Minibinder design against a Desulfovibrio class I SAM-dependent methyltransferase

Target sequence: MFIPLLSYVLDRLPLGNALKGITVNGLDALMRKTKAPVWHDYAIRQRQWRRHACTACRWLRGVLPPDAAIFEPGCGSAANLLWLGQQGFRKLYGSDISPEALELGVELAAHLHLPLDIWQDDGLRPARLPQNLDGILSVNWLYHIPGADFGDFLRQYRDSLKPGGYLACDMVTRHYDHVPGNQWHSQDQHRPEAERRPSEYTIRLDPKEVRDIAARHGFALVRHTCFVLSRPQRAVYLLQRTA

Starting binder: SMKEDLIAWIEEQLVKVNAAEKTQETEEERILVQDGLKLAKENEGDDDLLITIHTEIVEVFFL

Backbone model:
């Protein structure tokens, strides 16, 4: 008996049947108007890119009441926050360094009639840091930032969460340390070595490391799952503030 | 065995994706299926990993 399909159905289809991004009529016209980078269109539309993002969002939805306040540092065009808005959340906050991505997020929120409070900020050194949050979401962000540290990130945001509040995040795993060319930017593999940029995947951690770092910074690891076929391989974590 | 059935199923998906029109999306799908096959063959006896591989391929193709 082939059981893997049953496990798929139990974990994903009944409760998370929309692996799609947000539903937006007229998205093509909106993307052209804002001149958003093509990666934002990809993040909004394509399910293969979003599997770990959707899982992080579903896990927050599963543990938070609809009146919860949720913040996403590095929110980009706010596709994840707006998806949560379509799930009934109304207290949605985010920051990003890219004014072009934020403009798209504002236009999407207006188009969808959803409340969204997003602003330009450095998520590692925020000028504005929301307080009394129920949830934090960090997806496709932290491990792209040169010099960022996972422990420092958790320490930075712990006090923004209520006691018992949740943080959902993704992380590149240590598997990527063994991928040929992993020291270089993935788009530069065909260029002469002198012209290659450093890797865009600056943090790589296995689940045991995430558990240990989280524990040192006042978070318990509630659950995790690995996306072993993602390139790079990623894992998604649900953390709960313990102190 | 579950492993042998999974590998055969993945090989069927690889044949299908190799026959598909070559686009950026189908090339990404082909790479994902190839990686899944390699990982399944290399990690004998790890049923949780095999279930994970199957689940991820199903998510991509069958949603």
């Amino acid at each position: 008996m082939f059981i893997p399909l049953l496990s798929y159905v139990l974990d994903r289809l009944p409760l998370g049947n929309a692996l799609k991004g947000i539903t937006v009529n007229g998205l093509d016209a909106l993307m052209r108007k804002t001149k958003a980078p093509v990666w934002h269109d990809y993040a909004i539309r394509q399910r293969q890119w979003r599997r770990h993002a959707c899982t992080a969002c579903r896990w927050l939805r599963g543990v938070l009441p609809p009146d919860a306040a949720i913040f996403e540092p590095g929110c980009g065009s706010a596709a994840n926050l707006l998806w949560l808005g379509q799930q009934g959340f109304r207290k949605l906050y985010g920051s990003d360094i890219s004014p072009e991505a934020l403009e798209l997020g504002v236009e999407l929120a207006a188009h969808l009639h959803l409340p969204l409070d997003i602003w330009q900020d450095d998520g590692l050194r925020p000028a504005r840091l929301p307080q009394n949050l129920d949830g934090i979401l960090s997806v496709n962000w932290l491990y792209h930032i040169p010099g960022a540290d996972f422990g420092d990130f958790l320490r930075q945001y712990r006090d923004s969460l209520k006691p018992g509040g949740y943080l959902a995040c993704d992380m590149v795993t240590r598997h990527y340390d063994h991928v040929p060319g992993n020291q270089w930017h993935s788009q530069d593999q065909h260029r002469p070595e002198a012209e290659r940029r450093p890797s865009e995947y600056t943090i790589r951690l296995d689940p045991k490391e995430v558990r240990d770092i989280a524990a040192r910074h006042g978070f318990a690891l509630v659950r995790h799952t690995c996306f072993v076929l993602s390139r790079p391989q990623r894992a998604v974590y649900l953390l709960q503030r313990t102190a | 065995s579950m492993k042998e059935d999974l590998i055969a199923w993945i090989e069927e998906q690889l044949v299908k994706v190799n026959a598909a029109e070559k686009t950026q999306e189908t090339e990404e799908e082909r790479i994902l299926v190839q990686d899944g096959l390699k990982l399944a063959k290399e990690n004998e006896g790890d049923d949780d990993l095999l279930i994970t591989i199957h689940t991820e391929i199903v998510e991509v193709f069958f949603l």

All structures and binding changes described here were predicted by computer, not measured in the lab.

1. The first round changed the binder's E56 to glutamine (E56Q). This helix 3 glutamate formed a salt bridge with target R51, hydrogen-bonded to the backbone of V228 and L229, and lay against these residues and F227. The variant underperformed the starting design in silico, and its position on the target was uncertain. Glutamine has similar reach but no charge, so the salt bridge probably mattered. The starting design remained the parent, the best design so far.

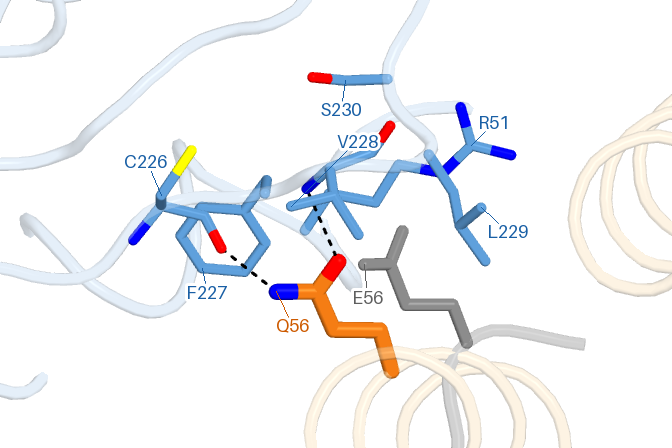
E56Q near target R51 and C226 to S230, with the old side chain in gray, the new one in orange and target residues in blue. Throughout, dashed lines are the polar contacts of just the one model drawn; only those that persist from model to model count as bonds in the text.

2. E56D replaced the same glutamate, which linked target R51 to the backbone of V228 and L229. The variant was predicted to bind far more weakly, so E56 stayed. No reliable binding mode emerged. Aspartate keeps the charge but is one methylene shorter, which suggests that the site needs reach as well as charge.

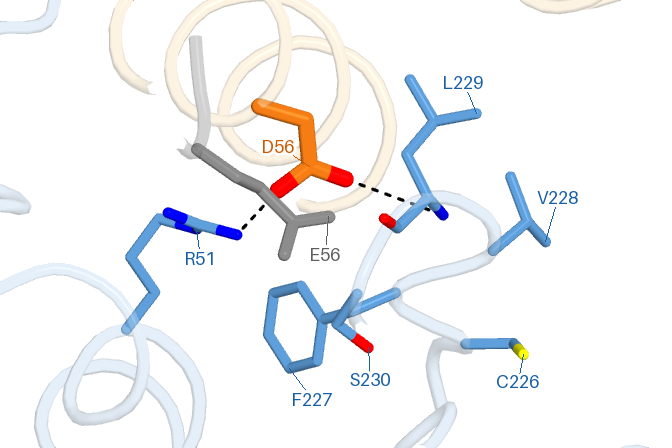
E56D beside target R51 and the stretch from C226 to S230.

3. E28Y altered a binder helix 2 glutamate that had no consistent contact with the target. The change was computed to be favorable and became part of the parent. The tyrosine rested against target Q48 and hydrogen-bonded to R51, while binder E56 lost its packing with R51 but kept the salt bridge. A broad ring with a polar tip probably suits this surface of long polar side chains.

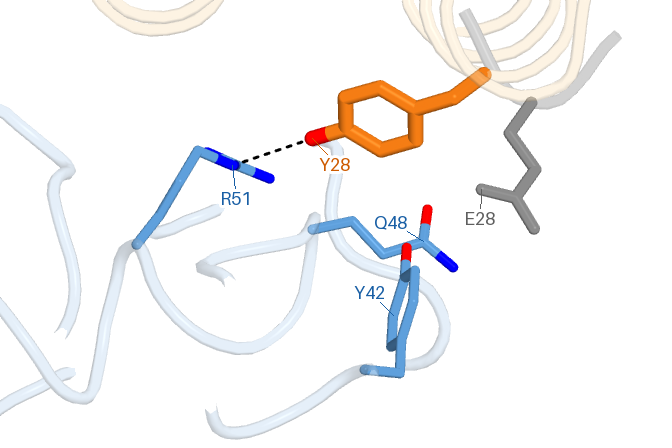
E28Y with target Y42, Q48 and R51.

4. L32M changed a binder helix 2 leucine that sat against target L229. The variant outperformed the parent in silico and replaced it. Methionine touched the same leucine, so no new partner explained the gain. Its longer, unbranched side chain may simply have fitted the hydrophobic contact better.

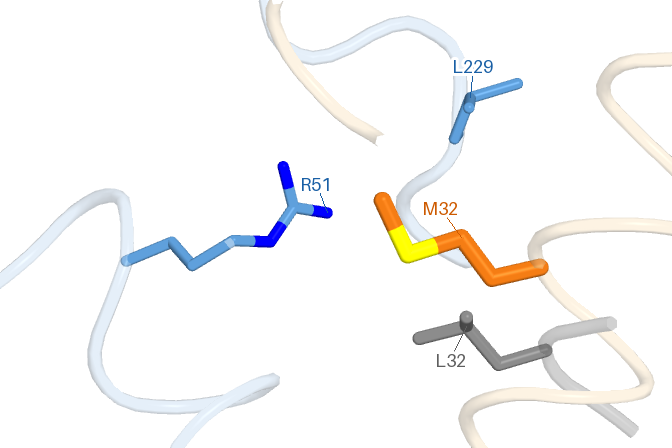
L32M next to target R51 and L229.

5. Q24E targeted a binder helix 2 glutamine that lay against target Y42 and hydrogen-bonded to it. Predicted binding was essentially unchanged, and the parent kept Q24. The glutamate only grazed target W49, while binder E29 gained a hydrogen bond to target Q48 and binder V60 settled against that same residue. Either the Y42 contact was worth little or these gains offset its loss.

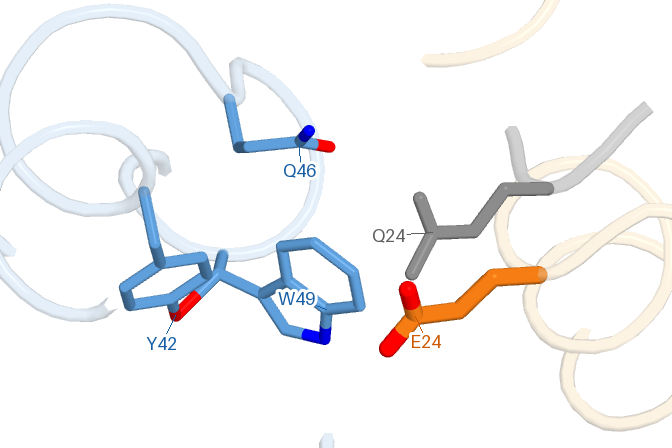
Q24E among target Y42, Q46 and W49.

6. M32I returned to the binder methionine that contacted target L229. The variant was predicted to bind more weakly and was dropped. Isoleucine still met L229, so the difference probably lay in shape. It branches close to the backbone, has less reach than methionine and is less comfortable in a helix.

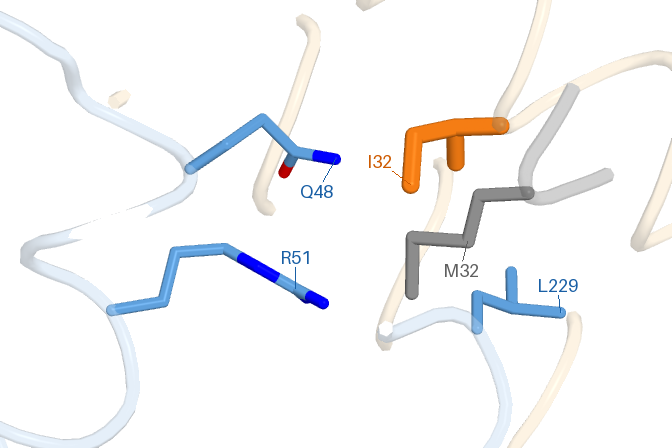
M32I with target Q48, R51 and L229.

7. T52F changed a binder helix 3 threonine that rested against target V228. The change was computed to be strongly unfavorable, and T52 was retained. The variant could not be placed on the target with confidence. A phenyl ring was probably too large for a spot where the helix approaches the V228 loop closely.

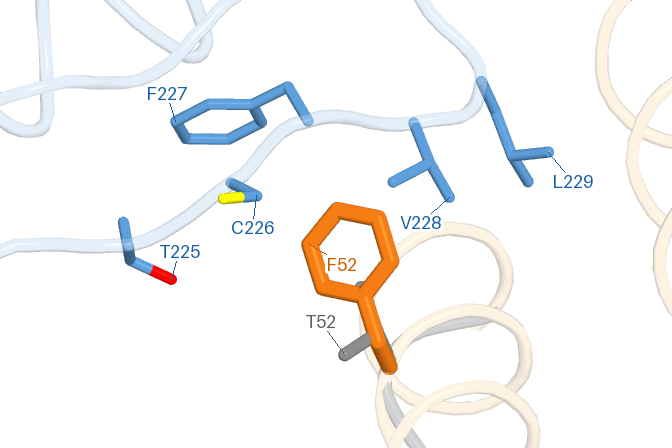
T52F near target T225 to L229, with the variant overlaid on the parent's pose.

8. E29K reversed the charge of a binder helix 2 glutamate that made only glancing contact with target R47 and Q48. The variant outperformed the parent in silico and was carried forward. The binder shifted on the target, yet the lysine had no lasting partner there. The contacts did not explain this gain, and an indirect effect through the new placement was only one possibility.

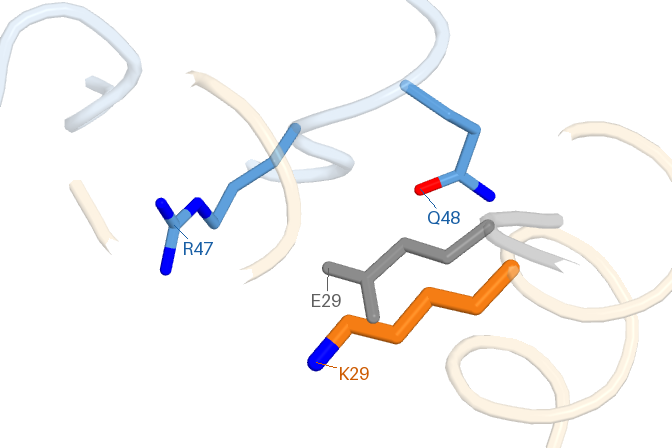
E29K near target R47 and Q48.

9. H54F replaced a binder helix 3 histidine that, in this parent, just brushed target F2 and S7. The variant performed about as well as the parent in silico and was not adopted. Phenylalanine lay against target L5, L6 and V9, a chemically sensible hydrophobic match. Added contact evidently does not guarantee better predicted binding.

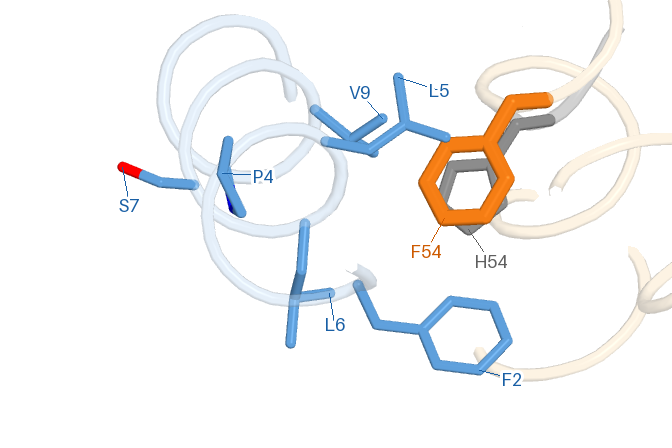
H54F with target F2, P4, L5, L6, S7 and V9.

10. H54R put a positive charge in place of the same histidine, with its light contacts to target F2 and S7. The change was computed to be roughly neutral, so H54 stayed. Arginine found no stable partner, the binder shifted, and binder Q24 lost its hydrogen bond and packing with target Y42. Since two very different substitutions made little difference, position 54 probably contributed little.

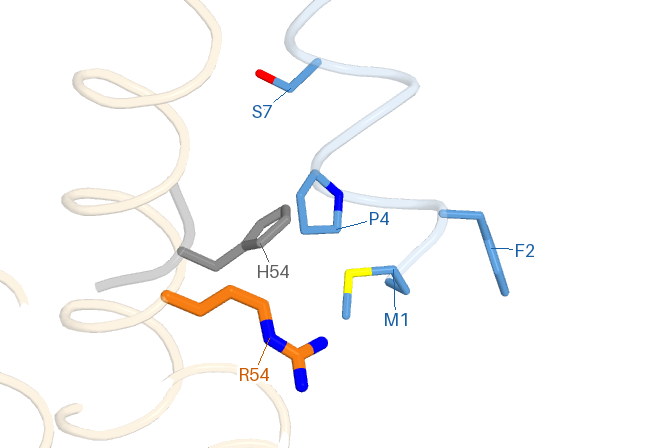
H54R with target M1, F2, P4 and S7.

11. E56D was tested on the parent that now carried Y28, M32 and K29. Binder E56 still paired with target R51, lay against F227, V228 and L229, and hydrogen-bonded to the backbone of the latter two. The variant underperformed by a wide margin in silico and was discarded. As in round 2, it had no dependable placement, suggesting that gains elsewhere had not eased the need for glutamate's reach.

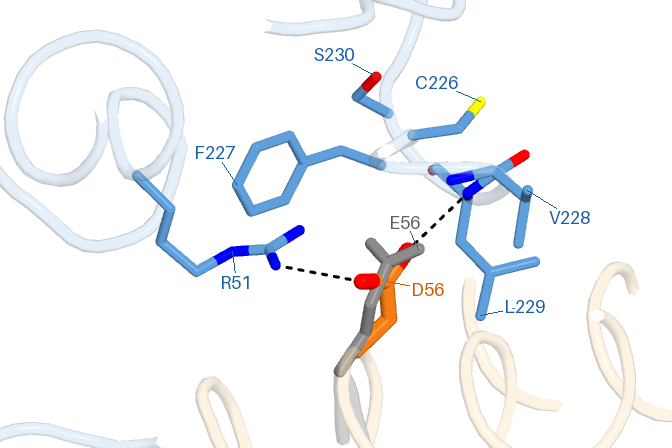
E56D in the updated parent, with target R51 and C226 to S230.

12. M32Q exchanged the binder methionine lying against target L229 for a polar residue of similar length. It was predicted to bind far more weakly, and M32 remained. Glutamine still touched L229 and even hydrogen-bonded to its backbone. However, binder Q24 lost its contacts with target Y42, and binder Y28 lost a hydrogen bond it had been making to the backbone of target Q48. The new bond probably did not repay the cost of placing an amide against a leucine.

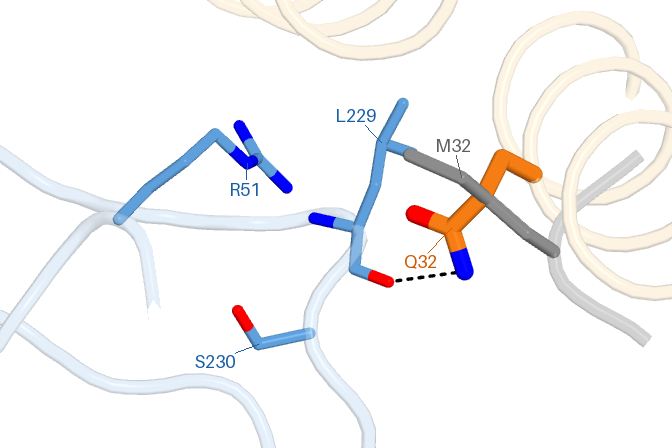
M32Q beside target R51, L229 and S230.

13. V60Y enlarged a binder helix 3 valine that, in this parent, contacted target R51. The change was computed to be favorable, and the variant became the parent. Tyrosine spread across target L19, R47, Q48 and R51, and its backbone hydrogen-bonded to R47. Binder E25 and E59 gained salt bridges to target R47 and R58, respectively, and binder Y28 came to rest against R51. The ring probably filled space that valine could not reach, outweighing the loss of the same Q24 and Y28 contacts that had disappeared in round 12.

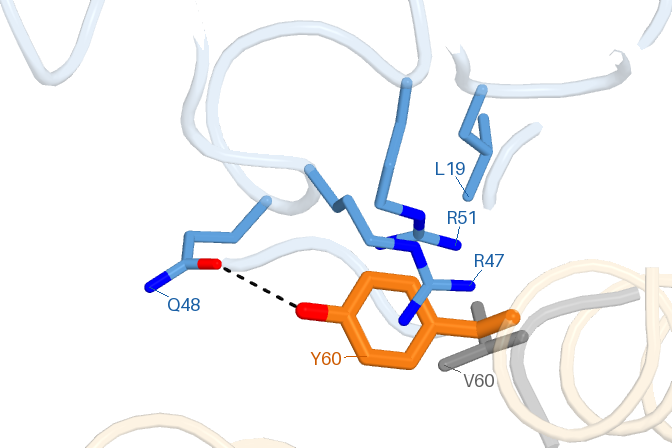
V60Y among target L19, R47, Q48 and R51.

14. S1T changed the binder's first residue, a loop serine with no persistent target contact. Predicted binding stayed about level, and the parent kept S1. Threonine did not engage the target either, as might be expected for a conservative swap at a free end.

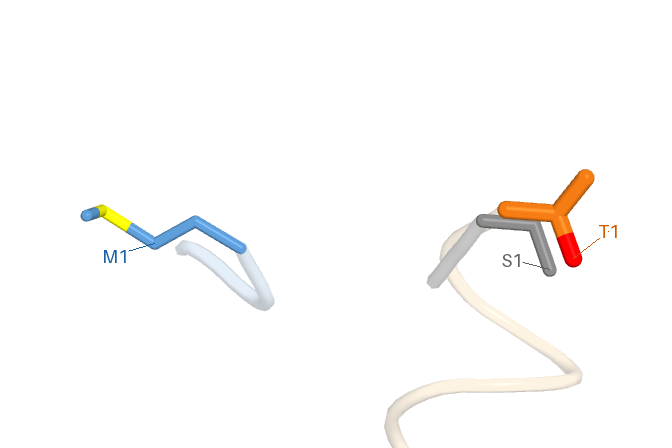
S1T shown with target M1.

15. S1Y placed an aromatic ring at the same binder position, where serine had no regular partner on the target. The variant greatly underperformed the parent in silico and was set aside. Its binding mode was left unresolved. Bulk may be tolerated less well here than a small side chain, but the contacts offered no explanation for so large an effect.

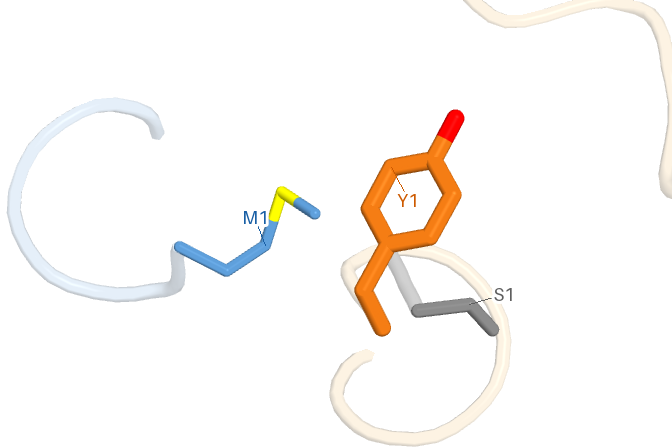
S1Y with target M1, the variant superimposed on the parent's pose.

16. Y60D replaced the binder tyrosine that covered target L19, R47, Q48 and R51 and made a backbone hydrogen bond to R47. The variant was predicted to bind much more weakly, so Y60 was kept. No trustworthy arrangement of the complex was found. Although an acid might seem suited to nearby arginines, aspartate probably could not supply the packing surface offered by tyrosine or even valine.

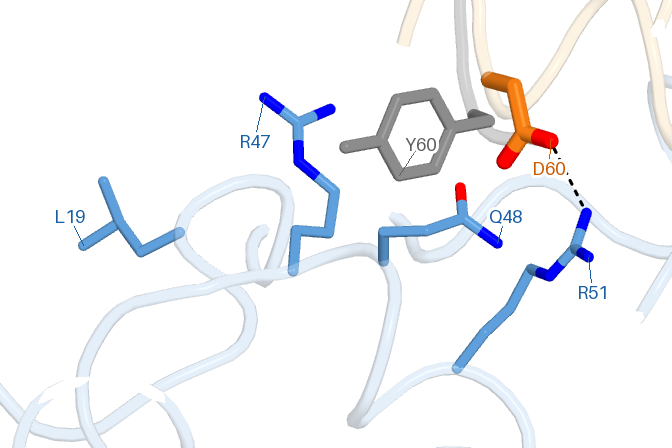
Y60D with target L19, R47, Q48 and R51.

17. Y28E restored the binder's original glutamate in place of the tyrosine that lay against target Q48 and R51 and hydrogen-bonded to R51. The change was computed to be highly unfavorable and was rejected. Glutamate only skimmed target R47. Binder D5 gained contact with target F2, but binder E59 lost its packing with target L19 and its salt bridge to R58, and binder Y60 lost its backbone hydrogen bond to R47. These losses suggested that Y28 also helped to seat helix 3.

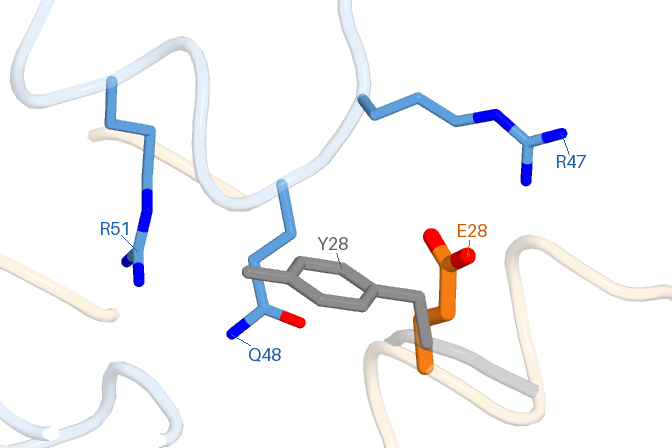
Y28E near target R47, Q48 and R51.

18. G36L added a side chain at a binder helix 2 glycine that made only slight contact with target L229. The variant underperformed the parent heavily in silico, and G36 stayed. The model could not settle on a convincing complex. Glycine probably left room for the target's loop, or for the binder's own helices to pack, and leucine would have crowded that space.

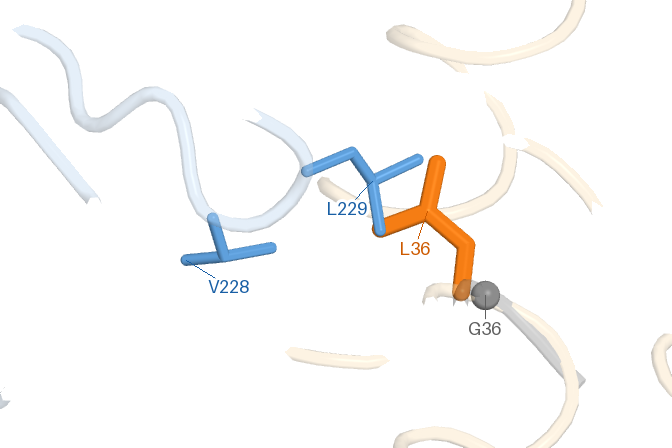
G36L near target V228 and L229, with the variant laid over the parent's pose.

The best design was the variant from round 13, carrying E28Y, E29K, L32M and V60Y. It was predicted to bind far more tightly than the starting design, and its interface was modelled with confidence.

Final binder: SMKEDLIAWIEEQLVKVNAAEKTQETEYKRIMVQDGLKLAKENEGDDDLLITIHTEIVEYFFL

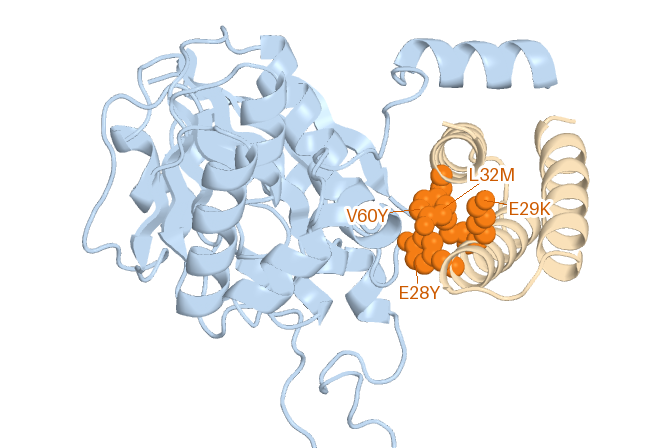
The final complex, with the target in pale blue, the binder in pale orange and the side chains that differ from the start as orange spheres.

The predictions favored a binder anchored between target R51 and the V228–L229 loop. The anchor was binder E56, whose charge and length both appeared necessary to pair with the arginine while reaching the loop backbone. Around that loop, the preference was for close nonpolar contact. Methionine did best of the residues tried at binder position 32, touching target L229 and R51 in the final model, while the small T52 and G36 were favored over bulky replacements. Binder L39 and L49 met target V228, I57 met L229, and D35 paired with R231, though none of these was tested.

On the neighboring target surface of L19, R47, Q48 and R51, the predictions favored tyrosines at binder positions 28 and 60, with salt bridges from binder E25 and E59 to target R47 and R58 alongside. Lysine was preferred to glutamate at binder position 29 for unclear reasons, and the changes tried at 24 and 54 made little difference. The predictions argued against shortening or neutralizing E56, replacing either tyrosine with an acid, using a polar or β-branched residue at 32, and adding large side chains at binder positions 1, 36 or 52.